# Design review: a nanobody against a NifU family protein

The target was the SUF system NifU family Fe-S cluster assembly protein from Candidatus Woesearchaeota.

Target sequence: MEEIYKENIIDHYKNPRNKREMTSADVVSKEHNPLCGDEVTMYFKVDNGTITEVSFTGEGCAISQAAVSLLTDLIKGKKIEEIKKLPAETVLELLGIQISHTRIRCALLGLKTIHNGFRDR

Starting nanobody and first template, numbered sequentially along the chain: QVQLQESGGGLVQPGGSLRLSCAASGDISKISAMGWYRQAPGHQRELVAVKGRYRPPSYTESVKGRFTISRDNARKMVYLQMNSLKPEDTAVYYCNAVLFLYNERYSEKIDYWGQGTQVTVSS

Computed backbone of the complex, before any changes:
Amino acid sequence: MEEIYKENIIDHYKNPRNKREMTSADVVSKEHNPLCGDEVTMYFKVDNGTITEVSFTGEGCAISQAAVSLLTDLIKGKKIEEIKKLPAETVLELLGIQISHTRIRCALLGLKTIHNGFRDR
Amino acid sequence: QVQLQESGGGLVQPGGSLRLSCAASGDISKISAMGWYRQAPGHQRELVAVKGRYRPPSYTESVKGRFTISRDNARKMVYLQMNSLKPEDTAVYYCNAVLFLYNERYSEKIDYWGQGTQVTVSS
Repeated sequence: MEEIYKENIIDHYKNPRNKREMTSADVVSKEHNPLCGDEVTMYFKVDNGTITEVSFTGEGCAISQAAVSLLTDLIKGKKIEEIKKLPAETVLELLGIQISHTRIRCALLGLKTIHNGFRDR
Repeated sequence: QVQLQESGGGLVQPGGSLRLSCAASGDISKISAMGWYRQAPGHQRELVAVKGRYRPPSYTESVKGRFTISRDNARKMVYLQMNSLKPEDTAVYYCNAVLFLYNERYSEKIDYWGQGTQVTVSS
């Protein structure tokens, strides 16, 4: 049942999309999960309220890295107004598997990084 | 609560086509993904195809290029177009709907299932 989703998570972990530093980013946001040591830095270029480029760097478990990779594909080209309102359920849907509450902070690290980066915008 | 009703199953010759339909009713505004599973006698239920809100459809390898899942959000329907059918596709096909719920204390994936519709491919 969940094998397709699990394989997609492994693919995004082993072959992450948009994983690179960005030297000319308009917004840089960094978060970490102190419980497991996962860390994510996200980089954004913004034009007229729209995210034109997004990338990330960092280290973490397969869940956190795959979630960020999936999020960067989702939010590229989106309005800042839209991504500020993304609920946690969006990430759970992208991952597609049951995530225990003890793992939820790993899964949501990327979303937290996005929200923190645009809190004042 | 979500209720799912499949239709469109039947008997078909190898190489033939069928279109399965699934109507969703009830508390459907929060459905995140819909899909099709199948179960042959003596086998575990396996995923066939799934379509969520944000990603392109995914298919199990044995049906890629032959089956197409689609959703009609206005009619609250999901379809499975099954082409180039093989005897190995013989199974009961089940519609599935998935909700993801999150709050401060837990996260939960909830699956809803239809009754199933029989597909038989034989000469």

All structures and binding effects described here were predicted by a model, and none was measured experimentally.

## 1. K109E

With K109E in CDR3, the candidate was far less likely to bind, by the model. Lys109 had formed a salt bridge with target Glu2 and hydrogen bonds with target Gly96 and Gln98. The edited binder could not be placed reliably, plausibly because its new carboxylate repelled Glu2. The template kept lysine.

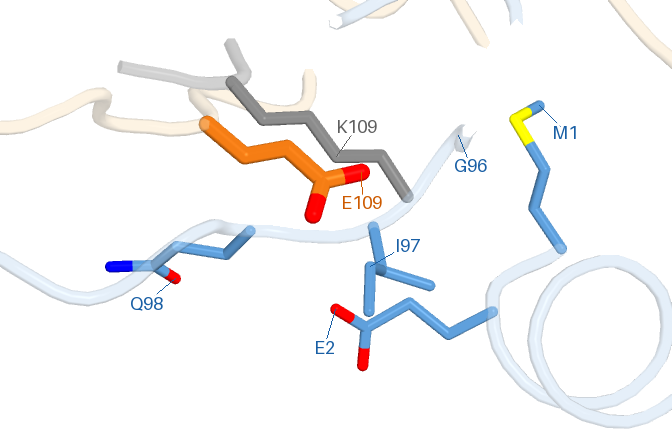
K109E near target Glu2, Gly96 and Gln98, with the old side chain gray, the new one orange and target residues blue. Each close-up shows one of several predicted models, with close polar atoms joined by dashes; some don't hold up in repeat predictions, and the text doesn't count them.

## 2. R55L, E108R, K109R

Combining R55L in CDR2 with E108R and K109R in CDR3 was inferior by the score and was dropped. Leu55 added contact with target Leu74 and Glu93, while position 108 stayed peripheral. Arg109 preserved the positive charge but lost the bridge to target Glu2 and the packing against target Gln98, suggesting that shape mattered too. Binder Ser107 also lost its backbone bond to Gln98.

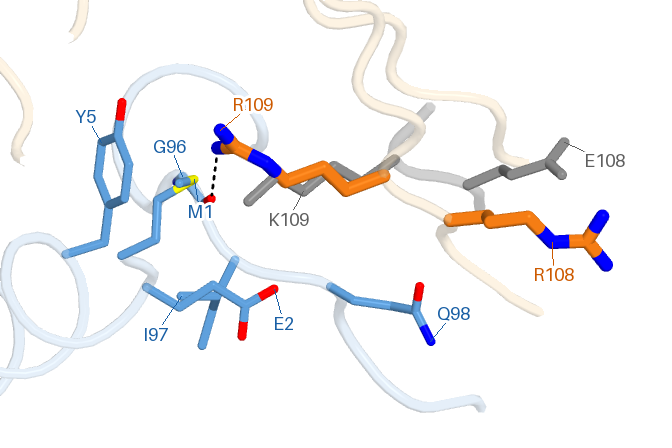
K109R and E108R with target Glu2, Gly96 and Gln98.

## 3. S58A, F100D, Y102F

The candidate carrying S58A in CDR2 and F100D and Y102F in CDR3 was predicted to bind far more weakly and was discarded. No dependable pose emerged. Phe100 had rested against target Leu92, Glu93 and Gly96, so aspartate probably sacrificed nonpolar contact while bringing like charges together, although its effect was not isolated.

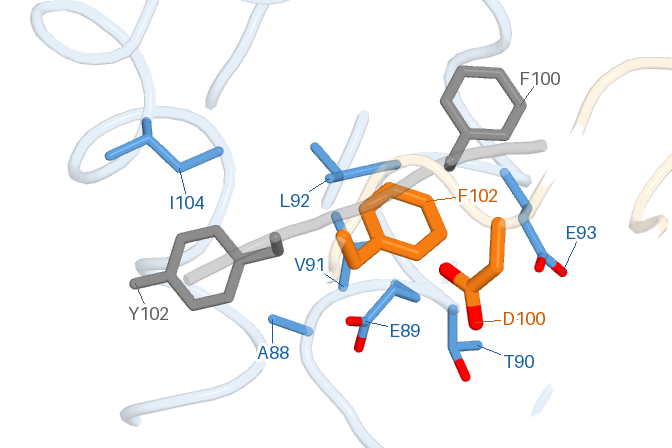
Y102F and F100D laid onto the earlier pose, with target Glu89, Leu92, Glu93 and Ile104.

## 4. R105G

R105G in CDR3 made the candidate more likely to bind, by the model, and it became the template. Arg105 had only grazed target His101, whereas Gly105 hydrogen-bonded to it through the backbone. Binder Tyr106 and Ser107 settled against target His101 and Leu92, respectively. Glycine's small size and flexibility may have let the loop seat better, outweighing lost contacts from binder Tyr37 to target Met1 and from Lys109 to target Gly96.

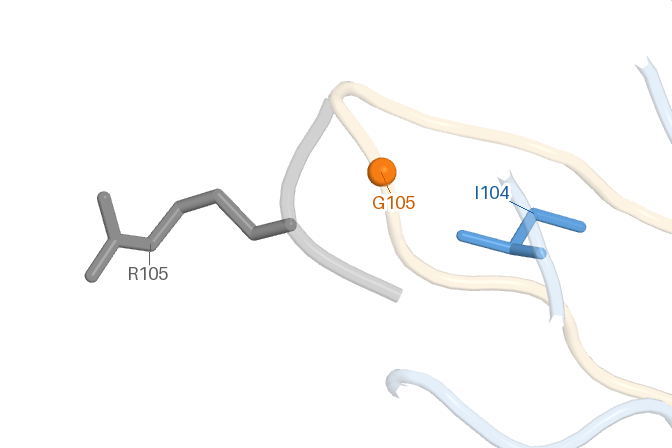
R105G near target Ile104, with the old binder laid onto the new pose.

## 5. L99I, S107A

The CDR3 pair L99I and S107A was superior by the score, and both were carried forward. Neither residue at 99 made lasting target contact. Ala107 gave up serine's hydrogen bond to the backbone of target Ile99 but still met target Leu92 and bonded through its backbone to target Gln98. A methyl group may have suited the leucine better, though either edit could have supplied the gain.

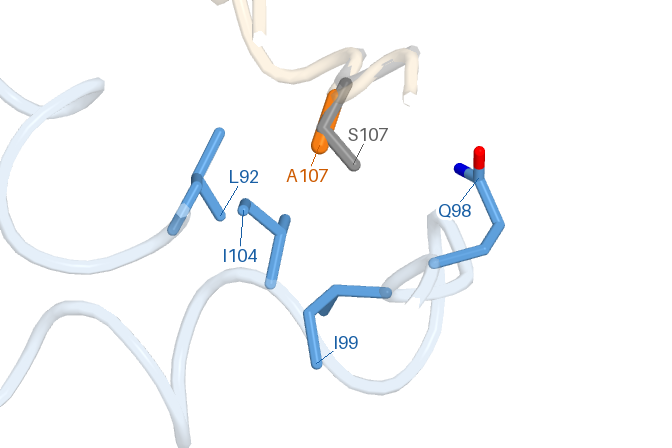
S107A among target Leu92, Gln98, Ile99 and Ile104.

## 6. Y102F, Y106L, K109L

With Y102F, Y106L and K109L, all in CDR3, binding was predicted to be weaker, and the template stood. The pose changed. Phe102 left the target patch of Ala88, Glu89, Ile104 and Leu108 for Ile97 and Gln98, and Leu106 met target Arg103. Leu109, unable to pair with target Glu2, lay against target Ile10, Tyr13 and Ala62. The removed polar groups may have helped specify the loop's placement.

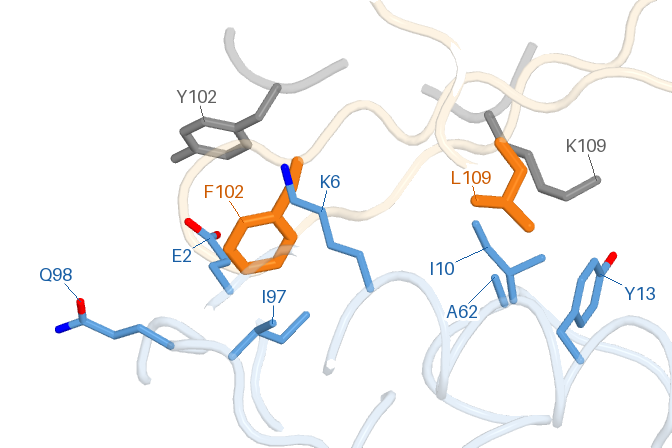
Y102F and K109L with target Ile10, Tyr13, Ile97 and Gln98, the old binder laid onto the new pose.

## 7. A33S

A33S in CDR1 left predicted binding essentially unchanged and was not adopted here. Alanine and serine each merely brushed target Tyr5, and the added hydroxyl found no partner on the target.

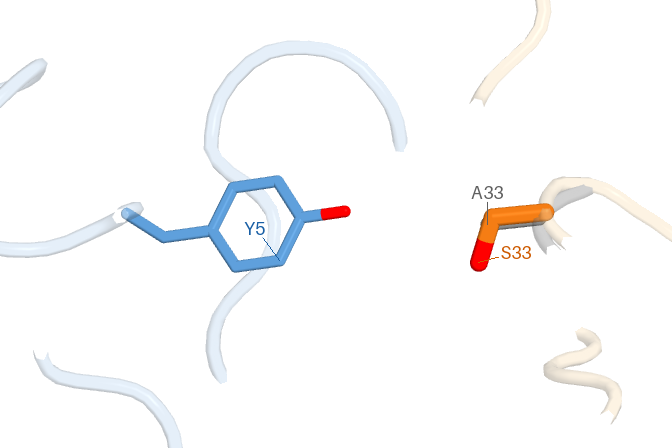
A33S beside target Tyr5.

## 8. G105V, K109R

The CDR3 edits G105V and K109R made binding less likely, by the model, and were set aside. Val105 kept the backbone bond to target His101, but binder Tyr106 lost that histidine and Tyr102 lost target Ile104, perhaps because branched valine constrained the loop. Arg109 bonded to target Gly96 yet again failed to pair with target Glu2, and no longer lay against target Ile97 and Gln98. Either edit could have been responsible.

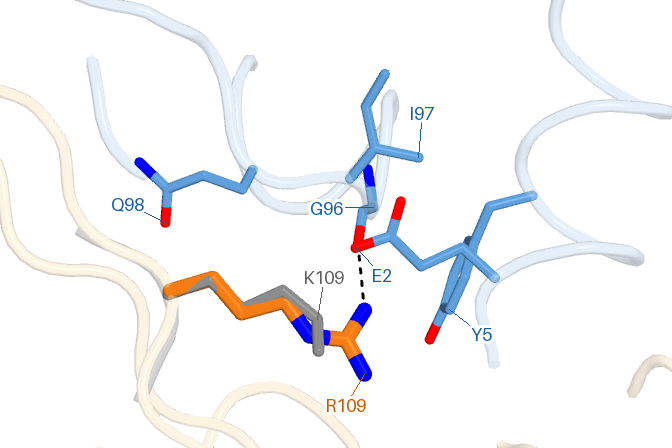
K109R with target Glu2, Gly96, Ile97 and Gln98.

## 9. R55M, E108S

R55M in CDR2 with E108S in CDR3 was about level with the template by the score, and neither was kept. Position 55 traded target Tyr5 for Leu94, a natural partner for methionine, and binder Arg53 gained a backbone bond to target Glu93. Ser108, like glutamate, hardly reached target Gln98. Neither original charge appeared essential.

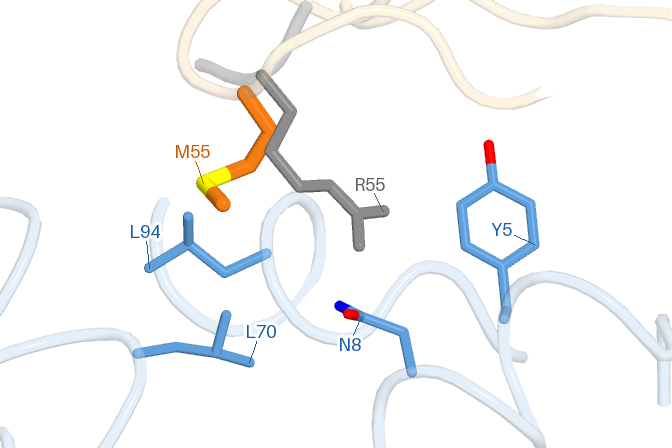
R55M among target Tyr5, Asn8, Leu70 and Leu94.

## 10. R55N, F100N, Y102F

A candidate with R55N in CDR2 and F100N and Y102F in CDR3 was predicted to bind more weakly, leaving the template in place. Asn100 still reached target Leu92 but not Glu93 or Gly96, Asn55 made only glancing contact, and Lys109 stopped packing against target Gln98. Phe102 retained tyrosine's contacts, making the missing ring at 100 a plausible but unproven cause.

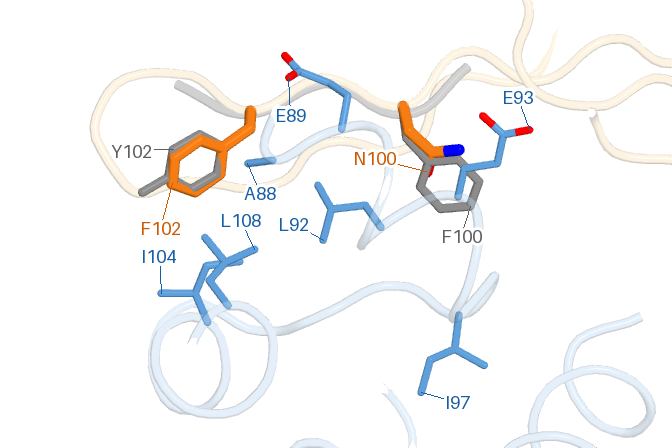
Y102F and F100N with target Glu89, Leu92, Glu93 and Ile104.

## 11. A33S, R55L, S58A

With A33S in CDR1 and R55L and S58A in CDR2, the candidate was predicted to bind more tightly and became the template. Ser33 had no persistent contact, Leu55 left target Tyr5 to skim Asn8, Leu70 and Leu94, and Ala58 stayed against target Ile4. Binder Arg53 gained a backbone bond to target Glu93, as it had without benefit in candidate 9. Nonpolar side chains may have suited these largely aliphatic neighbours, but the contacts did not clearly explain the gain.

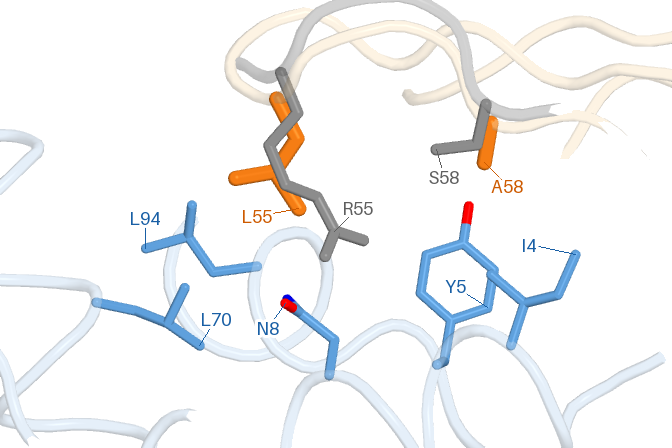
R55L and S58A with target Ile4, Tyr5, Leu70 and Leu94.

## 12. Y59T, G105D

Y59T in CDR2 plus G105D in CDR3 was far inferior by the score and was rejected. Thr59 lost a marginal contact with target Ile4. Binder Asp105 formed a salt bridge with the target's Arg105 in place of the backbone bond to target His101. Binder Tyr106, Arg53 and Tyr54 lost packing against target His101, Glu93 and Leu94, respectively. The new charge pair apparently could not repay these wider losses.

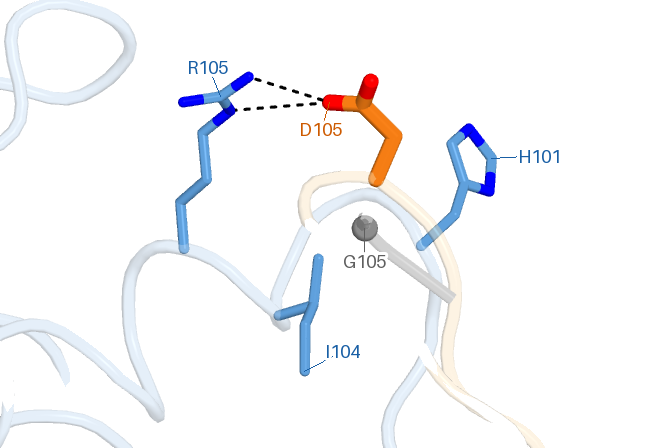
G105D with target His101, Ile104 and Arg105.

## 13. F100Y, A107T, I110Y

By the model, the CDR3 edits F100Y, A107T and I110Y made binding far less likely, so none was retained. Tyr100 kept the ring's contacts and added a hydrogen bond to target Gly96, while position 110 remained unengaged. Thr107 reached target Ile99 and Ile104, but both it and Lys109 lost their backbone bonds to target Gln98. Extra bulk at 107 may have pried this stretch away.

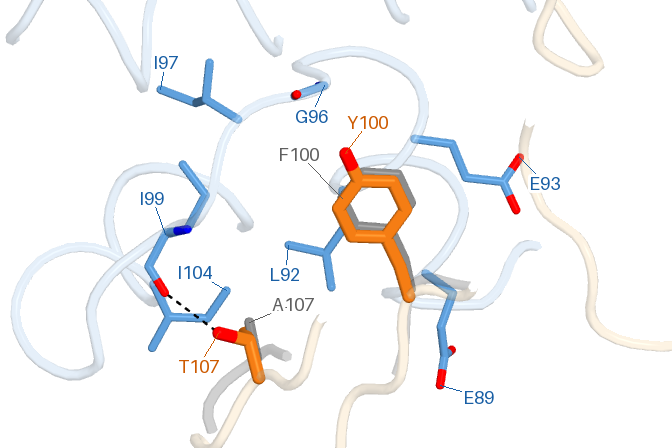
F100Y and A107T with target Leu92, Gly96, Ile99 and Ile104.

## 14. N103S

The candidate with N103S in CDR3 was predicted to bind about as tightly as the template and did not replace it. Neither side chain engaged the target steadily. Binder Lys109 regained contact with target Ile97 and the bridge to target Glu2, which suggested that this bridge was not decisive alone.

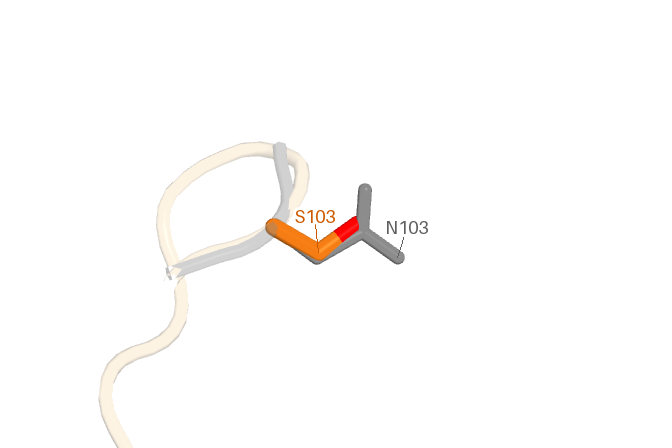
N103S, with no target residue near enough to be drawn.

## 15. Y102F, G105S, Y106G

Predicted binding was far weaker with Y102F, G105S and Y106G in CDR3, and the template was retained. Phe102 lost target Leu108 and the backbone bond to target Glu89. Ser105 still bonded to target His101, but Gly106 had no ring to lay against it. Despite some new CDR2 contacts, binder Ser32 and Arg53 lost packing against target Glu93, and the Arg53 salt bridge broke. The disturbance thus seemed to spread beyond CDR3.

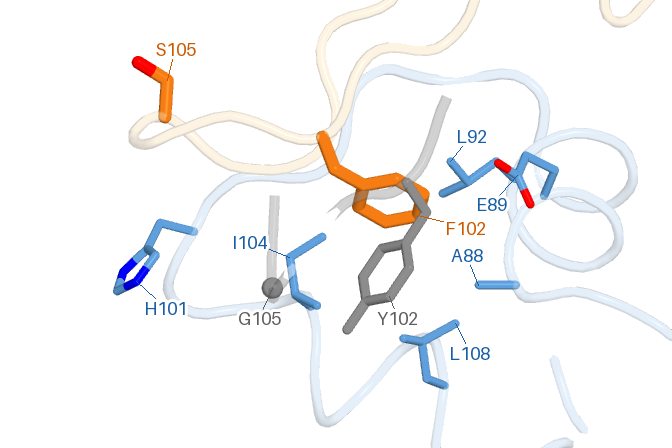
Y102F and G105S with target Glu89, His101, Ile104 and Leu108.

## 16. R53Y, Y54N, Y102W

R53Y and Y54N in CDR2, together with Y102W in CDR3, were far inferior by the score and were not kept. Neutral Tyr53 could not replace the salt bridge to target Glu93, and the smaller Asn54 lost target Leu74 and Leu94. Trp102 occupied much the same patch as tyrosine but lost the bond to target Glu89, and binder Ala107 lost its bond to target Gln98. Any of these losses could have contributed.

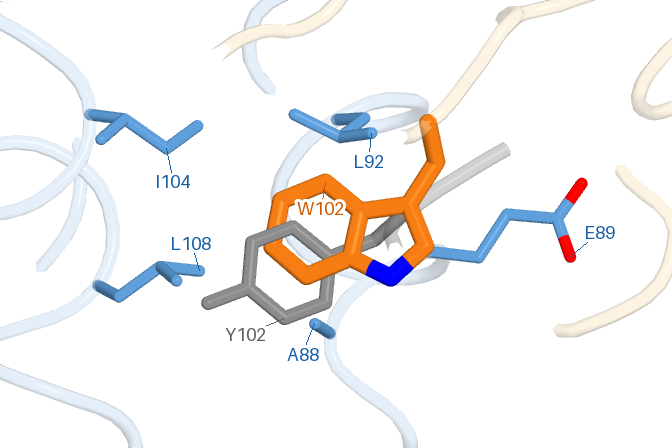
Y102W with target Ala88, Glu89, Leu92, Ile104 and Leu108.

## The best design and what the target favored

The best design carried A33S, R55L, S58A, L99I, R105G and S107A. It had a confidently modelled interface and was predicted to bind far more tightly than the starting nanobody.

Final sequence: QVQLQESGGGLVQPGGSLRLSCAASGDISKISSMGWYRQAPGHQRELVAVKGRYLPPAYTESVKGRFTISRDNARKMVYLQMNSLKPEDTAVYYCNAVIFLYNEGYAEKIDYWGQGTQVTVSS

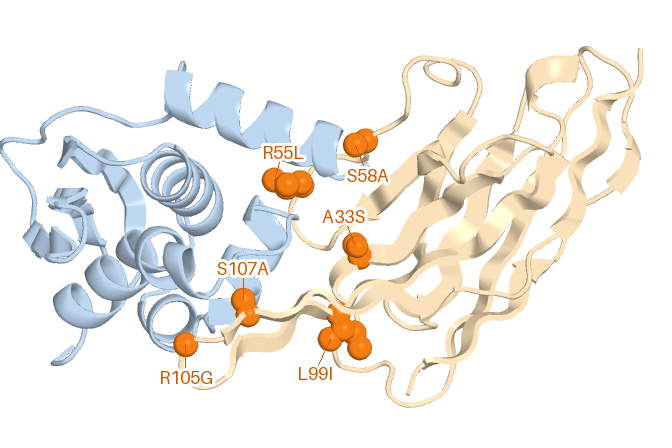
The final complex, with the target pale blue, the binder pale orange and side chains that differ from the start as orange spheres.

The predictions favored aromatic side chains against the target's helices: Phe100 on target Leu92 and Glu93, Tyr102 on Ala88, Glu89, Ile104 and Leu108, Tyr106 on His101, and Tyr54 on Leu74, Thr90 and Leu94. Binder Arg53 supplied a positive partner for target Glu93. Every candidate that altered these binder residues fared worse, though always with several edits at once.

They also favored small residues in CDR3, with Gly105 bonding to target His101 and Ala107 joining Lys109 in backbone bonds to target Gln98. Lysine was preferred at 109, where no candidate with arginine or leucine matched it. Leu55 and Ala58 belonged to a successful combination, while binder positions 33, 103 and 108 tolerated serine.

The clearest thing to avoid was a negative charge at 109. Combined edits also argued against small polar residues at 100, anything larger than glycine at 105, branching at 107, and new side-chain bonds gained at the expense of the backbone bonds to target Gln98 and His101.